A phenylalanine on a β-strand, flanked by methionine, isoleucine and valine, forms the greasy centre of this site on a T9SS type A sorting domain-containing protein from Nonlabens. The binder is a nanobody. All structures and binding effects here are model predictions, not experimental findings.

Target sequence: MTTASTGEATDSSIRLYPNPAHKFIKITANNPIKSVSITEMHGRMISQTQFTGISNEQRVELAQLVSGIYFVTVKSDVGEKVEKLIVH

Starting nanobody: QVQLVESGGGLVQAGGSLRLSCAASESLSSIIAMGWFRQAPGPEREFVATILWDDGFTYYRNSVKGRFTISRDNAKNTVYLQMNNMKPEDTAVYYCAALRKSGSVPKSGFQYWGQGTQVTVSS

Modelled complex:
């Protein structure tokens, strides 16, 4: 156990790499990864991927992303984390 | 809980200037970015500007580049939008928005939104 607080739960074990990235990123965590979404700096969500398996590691393709800065939201079974992603 | 409060809206003549402020009610230690959006009568709310909280990098809608400047004051938990050389098409309700490192991110891409402040540019 680590007791998750009600409200906002953060999974600080979530990591994504490489950053900067080119064609893909890998996401790792201590808990199964449920979903990943990518948002432009404009605030528009440009992709959202749901995962059906139980895996602590997922690969996300960055197809159709032009060079720039994006926000990546990763949700796991215990929480979530938002990271800045730089794409070359 | 973060609450965002906009101020500084009002009526301005074309060619004039106006400065908007948006203060967060709580610490911004978990904030990744803040931004400004606007809604005119009719279609969708549109992006105006974003500033990254850690290094101050800014990004603008093309139609406002060179006229509008977004800035931040981390000590006051405040983001600003300086609007110069204003045009009638800038008339809208302006909304402040914020994105934190944690929490669910809605499809709009930002988690927290202010109530909006009206800006009217007369020709």
């Amino acid at each position: 156990m680590t007791t998750a607080s009600t409200g906002e739960a953060t999974d600080s074990s979530i990591r994504l790499y490489p950053n900067p990235a080119h064609k893909f990123i890998k996401i790792t965590a201590n808990n199964p990864i449920k979903s990943v979404s990518i948002t432009e700096m404009h605030g528009r969500m440009i992709s959202q991927t749901q995962f059906t398996g139980i895996s602590n590691e997922q690969r996300v393709e960055l197809a159709q992303l032009v060079s720039g800065i994006y926000f990546v939201t990763v949700k796991s079974d215990v929480g979530e984390k938002v990271e800045k992603l730089i794409v070359h | 809980q973060v609450q965002l409060v906009e101020s500084g809206g009002g009526l301005v003549q074309a060619g004039g200037s106006l400065r908007l402020s948006c203060a967060a009610s709580e610490s911004l230690s978990s904030i990744i970015a803040m931004g400004w959006f606007r809604q005119a009568p009719g279609p969708e709310r549109e992006f105006v500007a974003t500033i990254l909280w850690d290094d101050g990098f800014t990004y603008y809608r093309n139609s406002v580049k060179g006229r509008f400047t977004i800035s931040r004051d981390n000590a006051k938990n405040t983001v600003y939008l300086q609007m110069n050389n204003m045009k009638p098409e800038d008339t809208a309700v302006y909304y402040c928005a914020a994105l934190r490192k944690s929490g669910s991110v809605p499809k709009s891409g930002f988690q927290y939104w202010g109530q909006g402040t009206q800006v009217t540019v007369s020709s």

Numbering runs sequentially along each chain rather than by an antibody scheme. Mutations are always in the binder, and each variant is compared with its parent, the best design so far.

## Variant 1

Q: Say we engineer Asp54Asn/Gly103Ala. In CDR2, Asp54 forms a salt bridge with target Lys84; in CDR3, Gly103 grazes target Glu80 and Val82. Is a gain, a loss or no real change in binding predicted?

A: A loss, with no reliable binding pose. Asparagine lacks the charge for a salt bridge, and alanine restricts the backbone more than glycine, so either could be responsible.

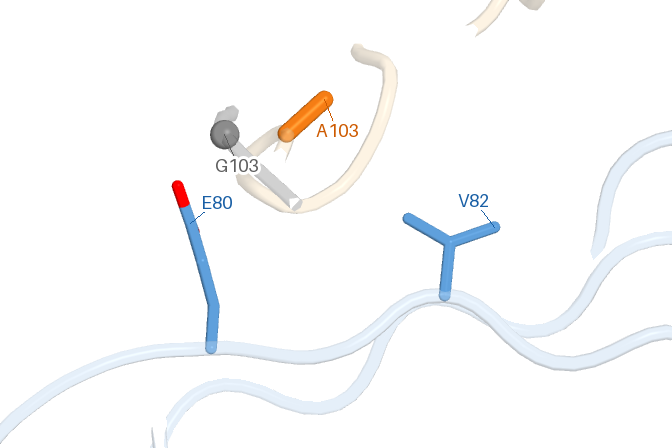
Gly103Ala laid onto the parent's pose near target Glu80 and Val82, with the old side chain gray, the new one orange and target residues blue. Each close-up shows one of several predicted models, with close polar atoms joined by dashes; the text goes by what most predictions agree on, which may be fewer bonds.

## Variant 2

Q: Is predicted binding impaired by Phe57Tyr/Ser102Trp? Phe57 in CDR2 rests against target Met41 and Ile69, and Ser102 in CDR3 against target Thr10.

A: Not at all; it is enhanced, and this becomes the parent. Both new residues keep the same partners. Tyrosine preserves the aromatic ring, while tryptophan offers far more surface than serine, though this pair alone cannot assign the credit.

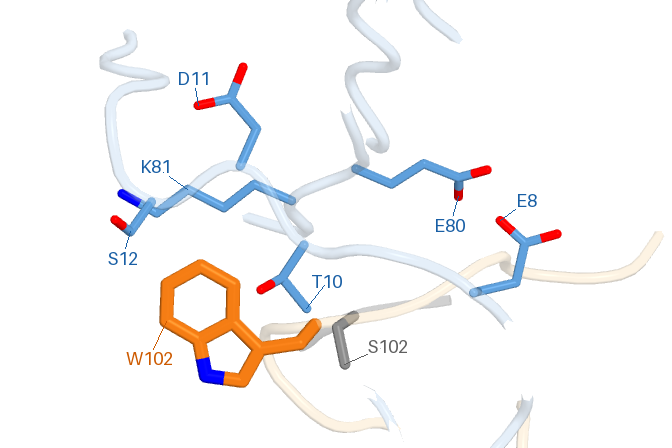
Ser102Trp with target Glu8, Thr10, Glu80 and Lys81.

## Variant 3

Q: Ser108 in CDR3 only brushes target Gly43. What is the model's verdict on Ser108Asp: help, hindrance or neither?

A: Neither, really, so the parent stays. Aspartate makes the same glancing contact, probably leaving its charge in solvent.

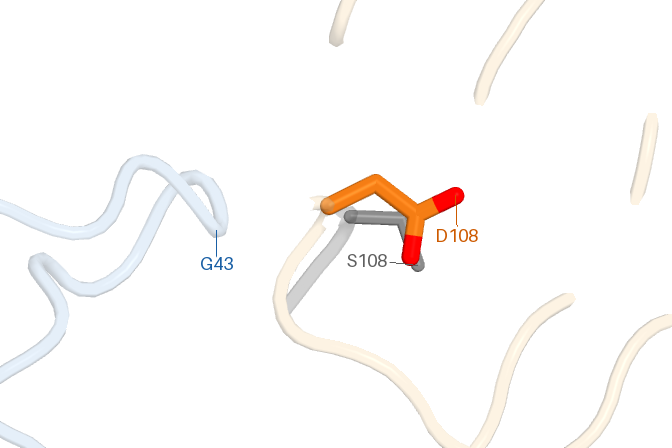
Ser108Asp beside target Gly43.

## Variant 4

Q: Trp102 lies against target Thr10. Does Trp102Leu tend to improve or spoil modelled binding?

A: It tends to spoil it, and tryptophan stays. Leucine still reaches Thr10, so hydrophobicity alone seems insufficient; the broad, flat indole ring may cover this strand better.

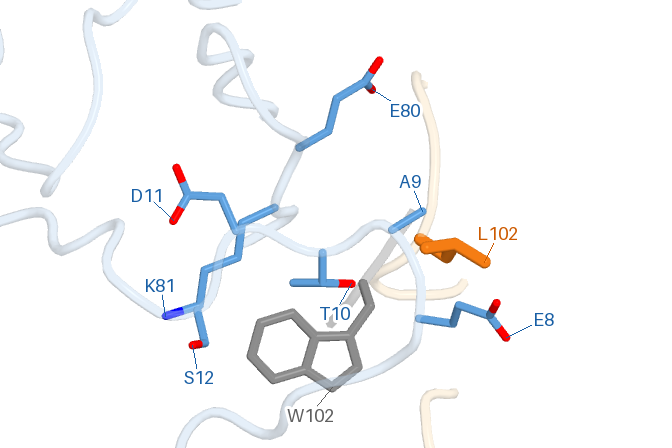
Trp102Leu with target Glu8, Ala9, Thr10 and Glu80.

## Variant 5

Q: If we introduce Asp54Glu, where aspartate pairs with target Lys84, should we expect the binder to improve?

A: No, expect a decline. Glutamate keeps the charge but holds no lasting contact with the target. Its extra methylene probably misplaces the carboxylate.

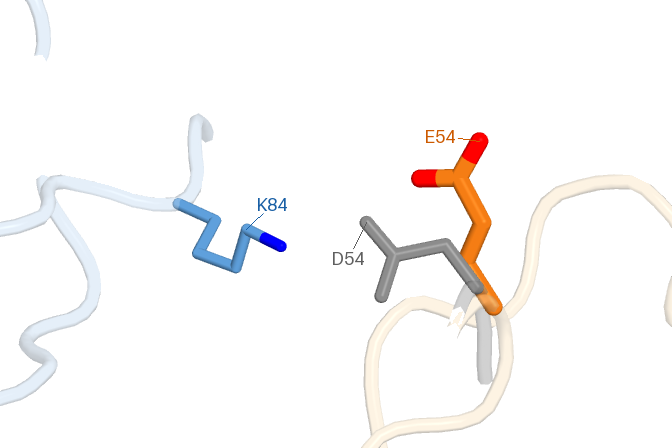
Asp54Glu near target Lys84.

## Variant 6

Q: Say we make Ile32Phe/Trp102Gly. Ile32 in CDR1 nestles against target Phe71 and Val82, and Trp102 covers target Thr10. Gain, loss or no real change in predicted binding?

A: A large loss, and the model finds no convincing pose. Phenylalanine may crowd the hydrophobic centre, while glycine removes the indole and loosens CDR3. Their effects cannot be separated here.

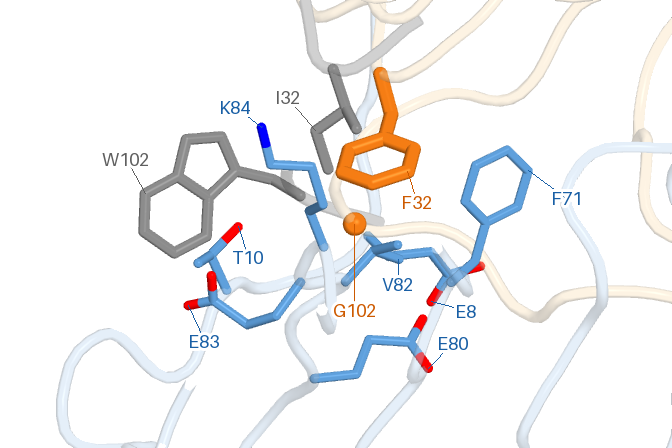
Ile32Phe/Trp102Gly with target Thr10, Phe71 and Val82.

## Variant 7

Q: Is computed binding impaired by Thr50Trp/Gly109Tyr? Thr50 in CDR2 touches target Met41 and hydrogen-bonds to its backbone. Gly109 in CDR3 shares a backbone hydrogen bond with target Gly43.

A: Yes, severely, and no dependable pose emerges. Both mutations put large rings where the chains approach closely, so either may prop the interface apart.

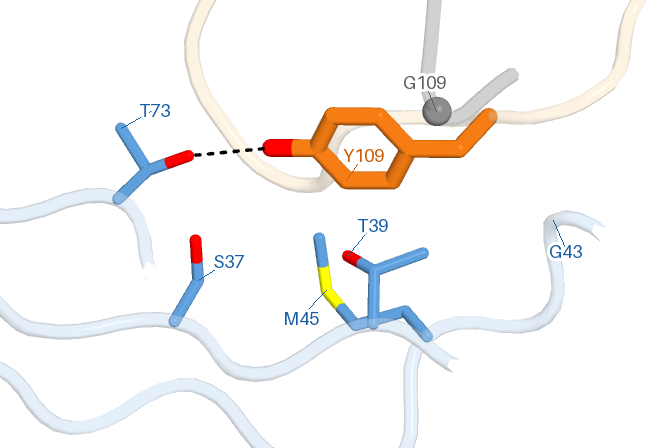
Gly109Tyr with target Thr39, Gly43 and Met45.

## Variant 8

Q: Tyr57 leans on target Met41 and Ile69, while Ser104 in CDR3 hydrogen-bonds to target Glu80 through both backbone and side chain. Is Tyr57Met/Ser104His predicted to help, hinder or do neither?

A: It hinders. Met57 keeps Ile69 but loses Met41, and His104 bonds to Glu80 without the backbone link. Either loss could explain the decline.

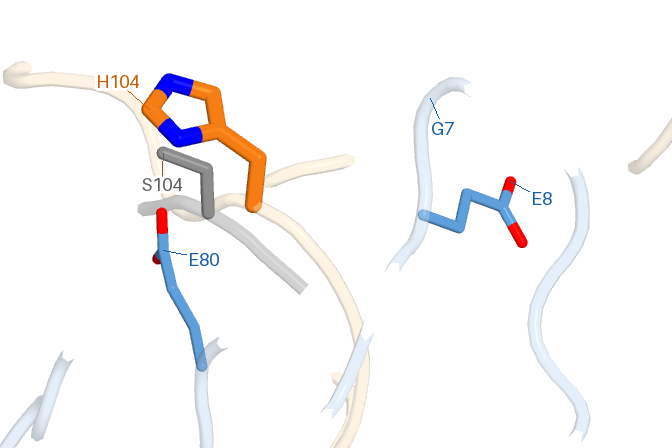
Ser104His with target Gly7, Glu8 and Glu80.

## Variant 9

Q: Does Tyr59Gln/Gly109Ser tend to improve or spoil predicted binding? Tyr59 in CDR2 contacts target Met41, and Gly109 bonds backbone to backbone with target Gly43.

A: It tends to spoil it. Gln59 still meets Met41. Ser109 touches target Thr39 and Gly43 and bonds to the latter's backbone, but binder Phe110 loses its contact with Gly43. Serine may displace the loop, or polar glutamine may suit methionine poorly.

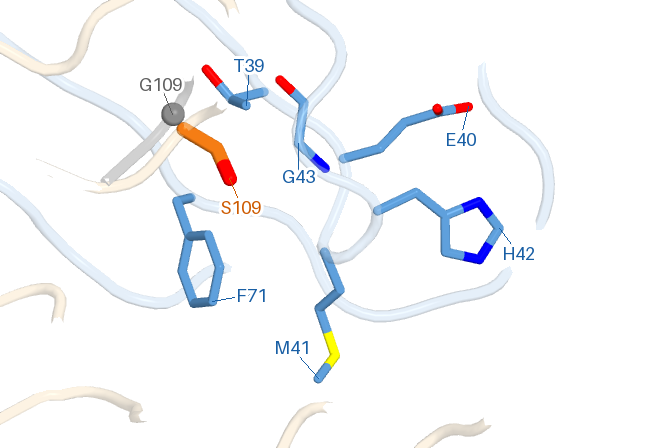
Gly109Ser with target Thr39, Met41, His42 and Gly43.

## Variant 10

Q: If we introduce Tyr57Trp, changing the ring that sits on target Met41 and Ile69, should we expect improvement?

A: No, expect a steep decline, with no trustworthy pose. This position accommodates phenylalanine and tyrosine, so the fused rings of tryptophan are probably too bulky.

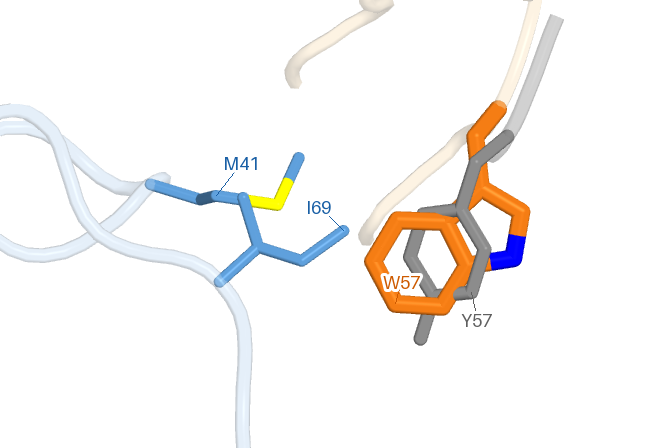
Tyr57Trp with target Met41 and Ile69.

## Variant 11

Q: Say we engineer Tyr57Met/Gly103Tyr. Tyr57 contacts target Met41 and Ile69, and Gly103 skims target Glu80 and Val82. Is the prediction gain, loss or no real change?

A: A large loss, without a credible pose. Met57 still allowed a pose in variant 8, which casts suspicion on Tyr103: the loop may need glycine's small size or flexibility. Neither mutation is tested alone, however.

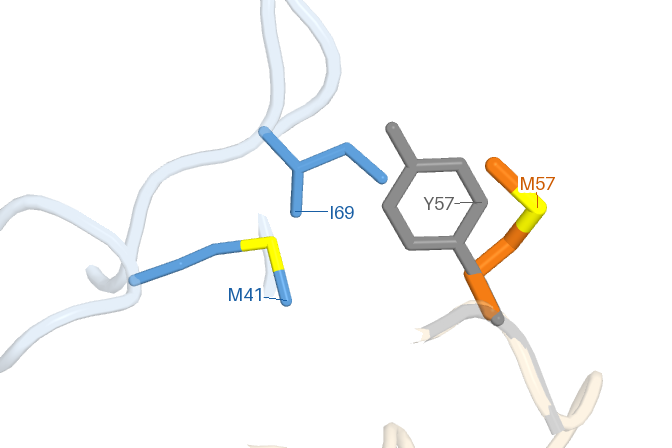
Tyr57Met laid onto the parent's pose beside target Met41 and Ile69.

## Variant 12

Q: Is modelled binding impaired by Tyr59Ile/Ser104Ala? Tyr59 rests on target Met41, and Ser104 hydrogen-bonds to target Glu80 through backbone and side chain.

A: Not at all; it is enhanced, giving a new parent. Ile59 contacts both Met41 and target His42, and Ala104 retains the backbone bond to Glu80. The serine hydroxyl appears dispensable, and a compact hydrophobe may fit well at 59, but the gain belongs to the pair.

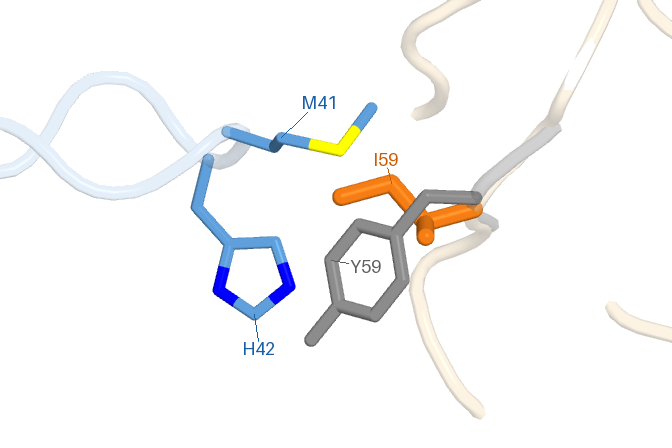
Tyr59Ile with target Met41 and His42.

## Variant 13

Q: Ile32 presses against target Phe71 and Val82. What is the computed verdict on Ile32Leu: help, hindrance or neither?

A: A help, and it is carried forward. Leucine keeps both partners, while binder Trp102 now reaches target Glu8 and Ala9 as well as Thr10. Moving the branch point one carbon outward may let the neighbouring loops settle more snugly.

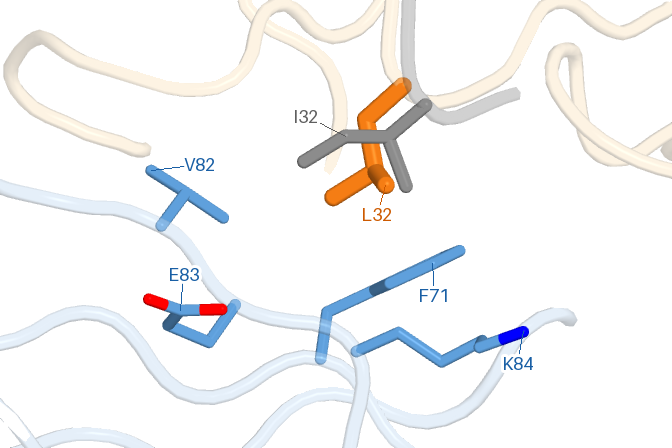
Ile32Leu with target Phe71, Val82, Glu83 and Lys84.

## Variant 14

Q: Trp102 spans target Glu8, Ala9 and Thr10. Is Trp102Lys predicted to improve or spoil binding?

A: To spoil it. Lysine touches only Thr10 and forms no salt bridge with the nearby target glutamates. As with leucine, a narrower side chain seems a poor substitute for the indole.

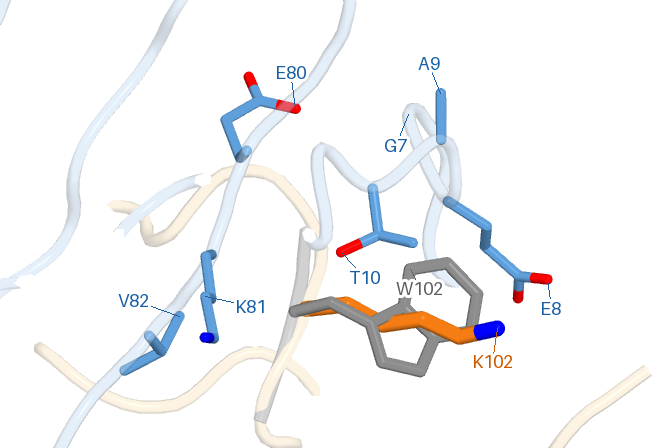
Trp102Lys with target Glu8, Ala9, Thr10 and Glu80.

## Variant 15

Q: If we introduce Trp53Ile/Ser108Asp, should we expect improvement? Trp53 in CDR2 has no persistent target contact, and Ser108 grazes target Gly43.

A: No, expect no meaningful change; the parent stays. Ile53 also makes no lasting contact, and Asp108 remains marginal. Elsewhere, binder Leu32 picks up target Glu83 while Trp102 loses target Ala9. Both mutated positions appear peripheral.

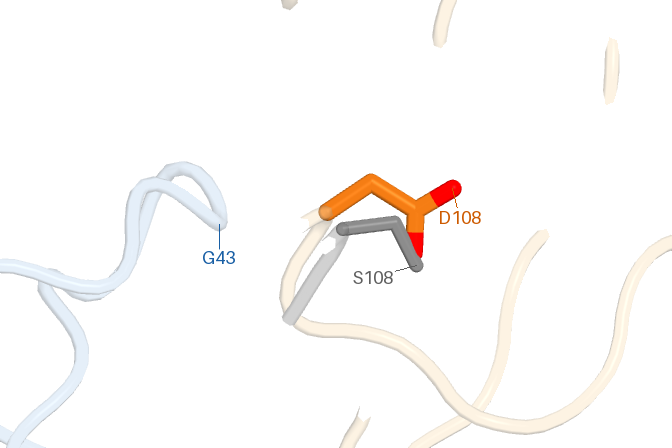
Ser108Asp beside target Gly43.

## Variant 16

Q: Say we make Leu99Trp/Trp102His. Leu99 in CDR3 sits against target Phe71 and Val82, and Trp102 along target Glu8, Ala9 and Thr10. Gain, loss or no real change in predicted binding?

A: A large loss, with no reliable pose. Tryptophan may overfill the centre, histidine offers a smaller and more polar ring at 102, and both could contribute.

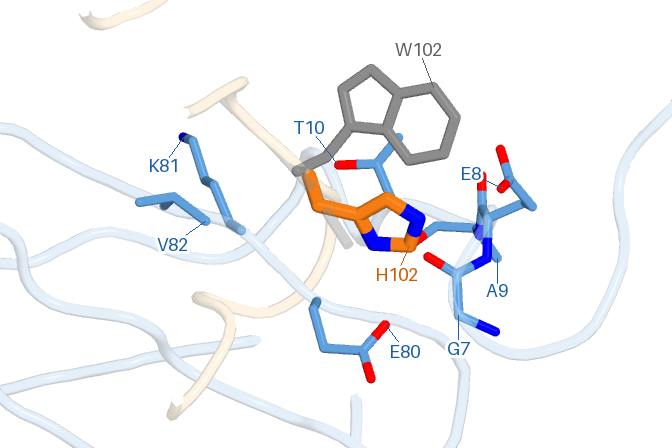
Trp102His laid onto the parent's pose near target Glu8, Ala9 and Thr10.

## Variant 17

Q: Is predicted binding impaired by Leu32Thr, which replaces a residue touching target Phe71 and Val82?

A: Yes, severely, and the model cannot place the binder with confidence. Threonine is shorter and brings a hydroxyl to a nonpolar patch. Since isoleucine is tolerated, lost hydrophobic bulk is a likelier cause than β-branching.

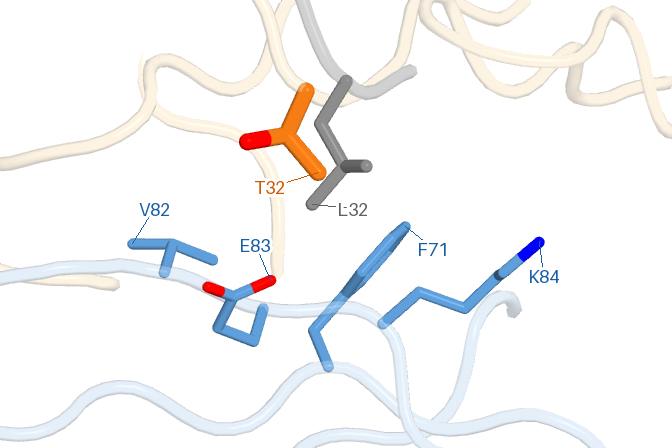
Leu32Thr with target Phe71 and Val82.

## Variant 18

Q: Lys101 in CDR3 shares a backbone hydrogen bond with target Val82, and Trp102 covers target Glu8, Ala9 and Thr10. Is Lys101Glu/Trp102Gly predicted to help, hinder or do neither?

A: It hinders greatly. Glu101 preserves the backbone bond, but Gly102 merely brushes target Thr10 and Glu80, and binder Gly109 loses its bond to target Gly43. Removing the indole plausibly unsettles CDR3, although the charge reversal near target glutamates may also matter.

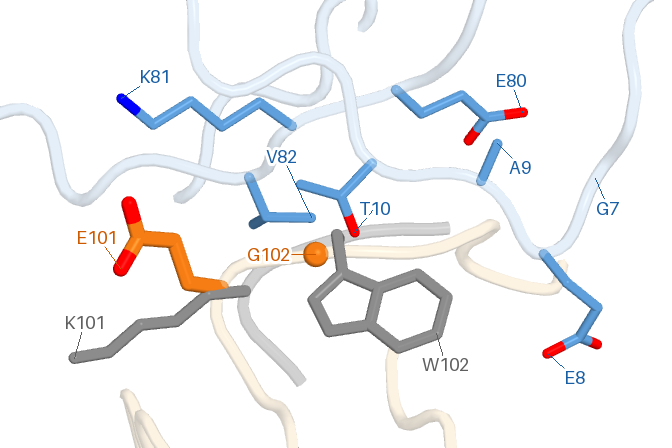
Lys101Glu/Trp102Gly with target Glu8, Thr10, Glu80 and Val82.

## What the target wants

The best design is variant 13, carrying Ile32Leu/Phe57Tyr/Tyr59Ile/Ser102Trp/Ser104Ala. It has a confidently modelled interface and is predicted to bind far better than the start.

Its sequence: QVQLVESGGGLVQAGGSLRLSCAASESLSSILAMGWFRQAPGPEREFVATILWDDGYTIYRNSVKGRFTISRDNAKNTVYLQMNNMKPEDTAVYYCAALRKWGAVPKSGFQYWGQGTQVTVSS

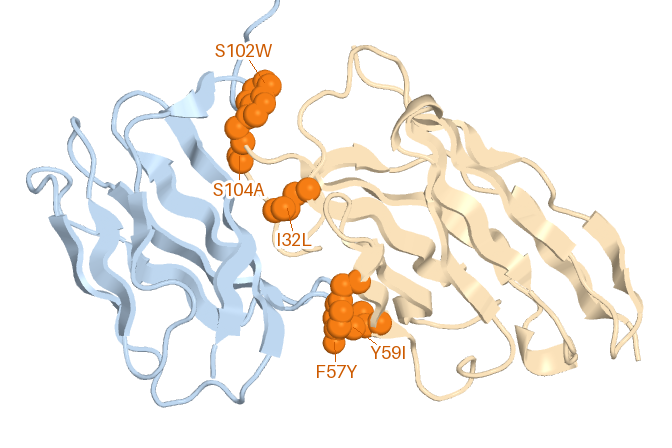
The final complex, with the target pale blue, the binder pale orange and side chains that differ from the start as orange spheres.

The predictions favor medium-sized aliphatic side chains against target Phe71 and Val82, supplied by binder Leu32 and Leu99. Around target Met41, His42 and Ile69, they favor a single aromatic ring at binder position 57 beside Leu52 and Ile59, with Thr50 bonding to the target backbone. Along target Glu8, Ala9 and Thr10, they favor tryptophan at binder position 102.

Polar contacts frame this core. Binder Arg100 pairs with target Glu8, and binder Asp55 with target Lys84. Aspartate is also preferred to glutamate at 54, although its own salt bridge is not evident in the final model. Binder Lys101 and Gly109 bond backbone to backbone with target Val82 and Gly43. Positions 53 and 108 tolerate the changes tried, and 104 needs no hydroxyl.

The predictions argue against threonine at 32, tryptophan at 57 and smaller side chains at 102. With less certainty, because these mutations come only in pairs, they also discourage large rings at 32, 50 and 99, and replacing the glycines at 103 and 109.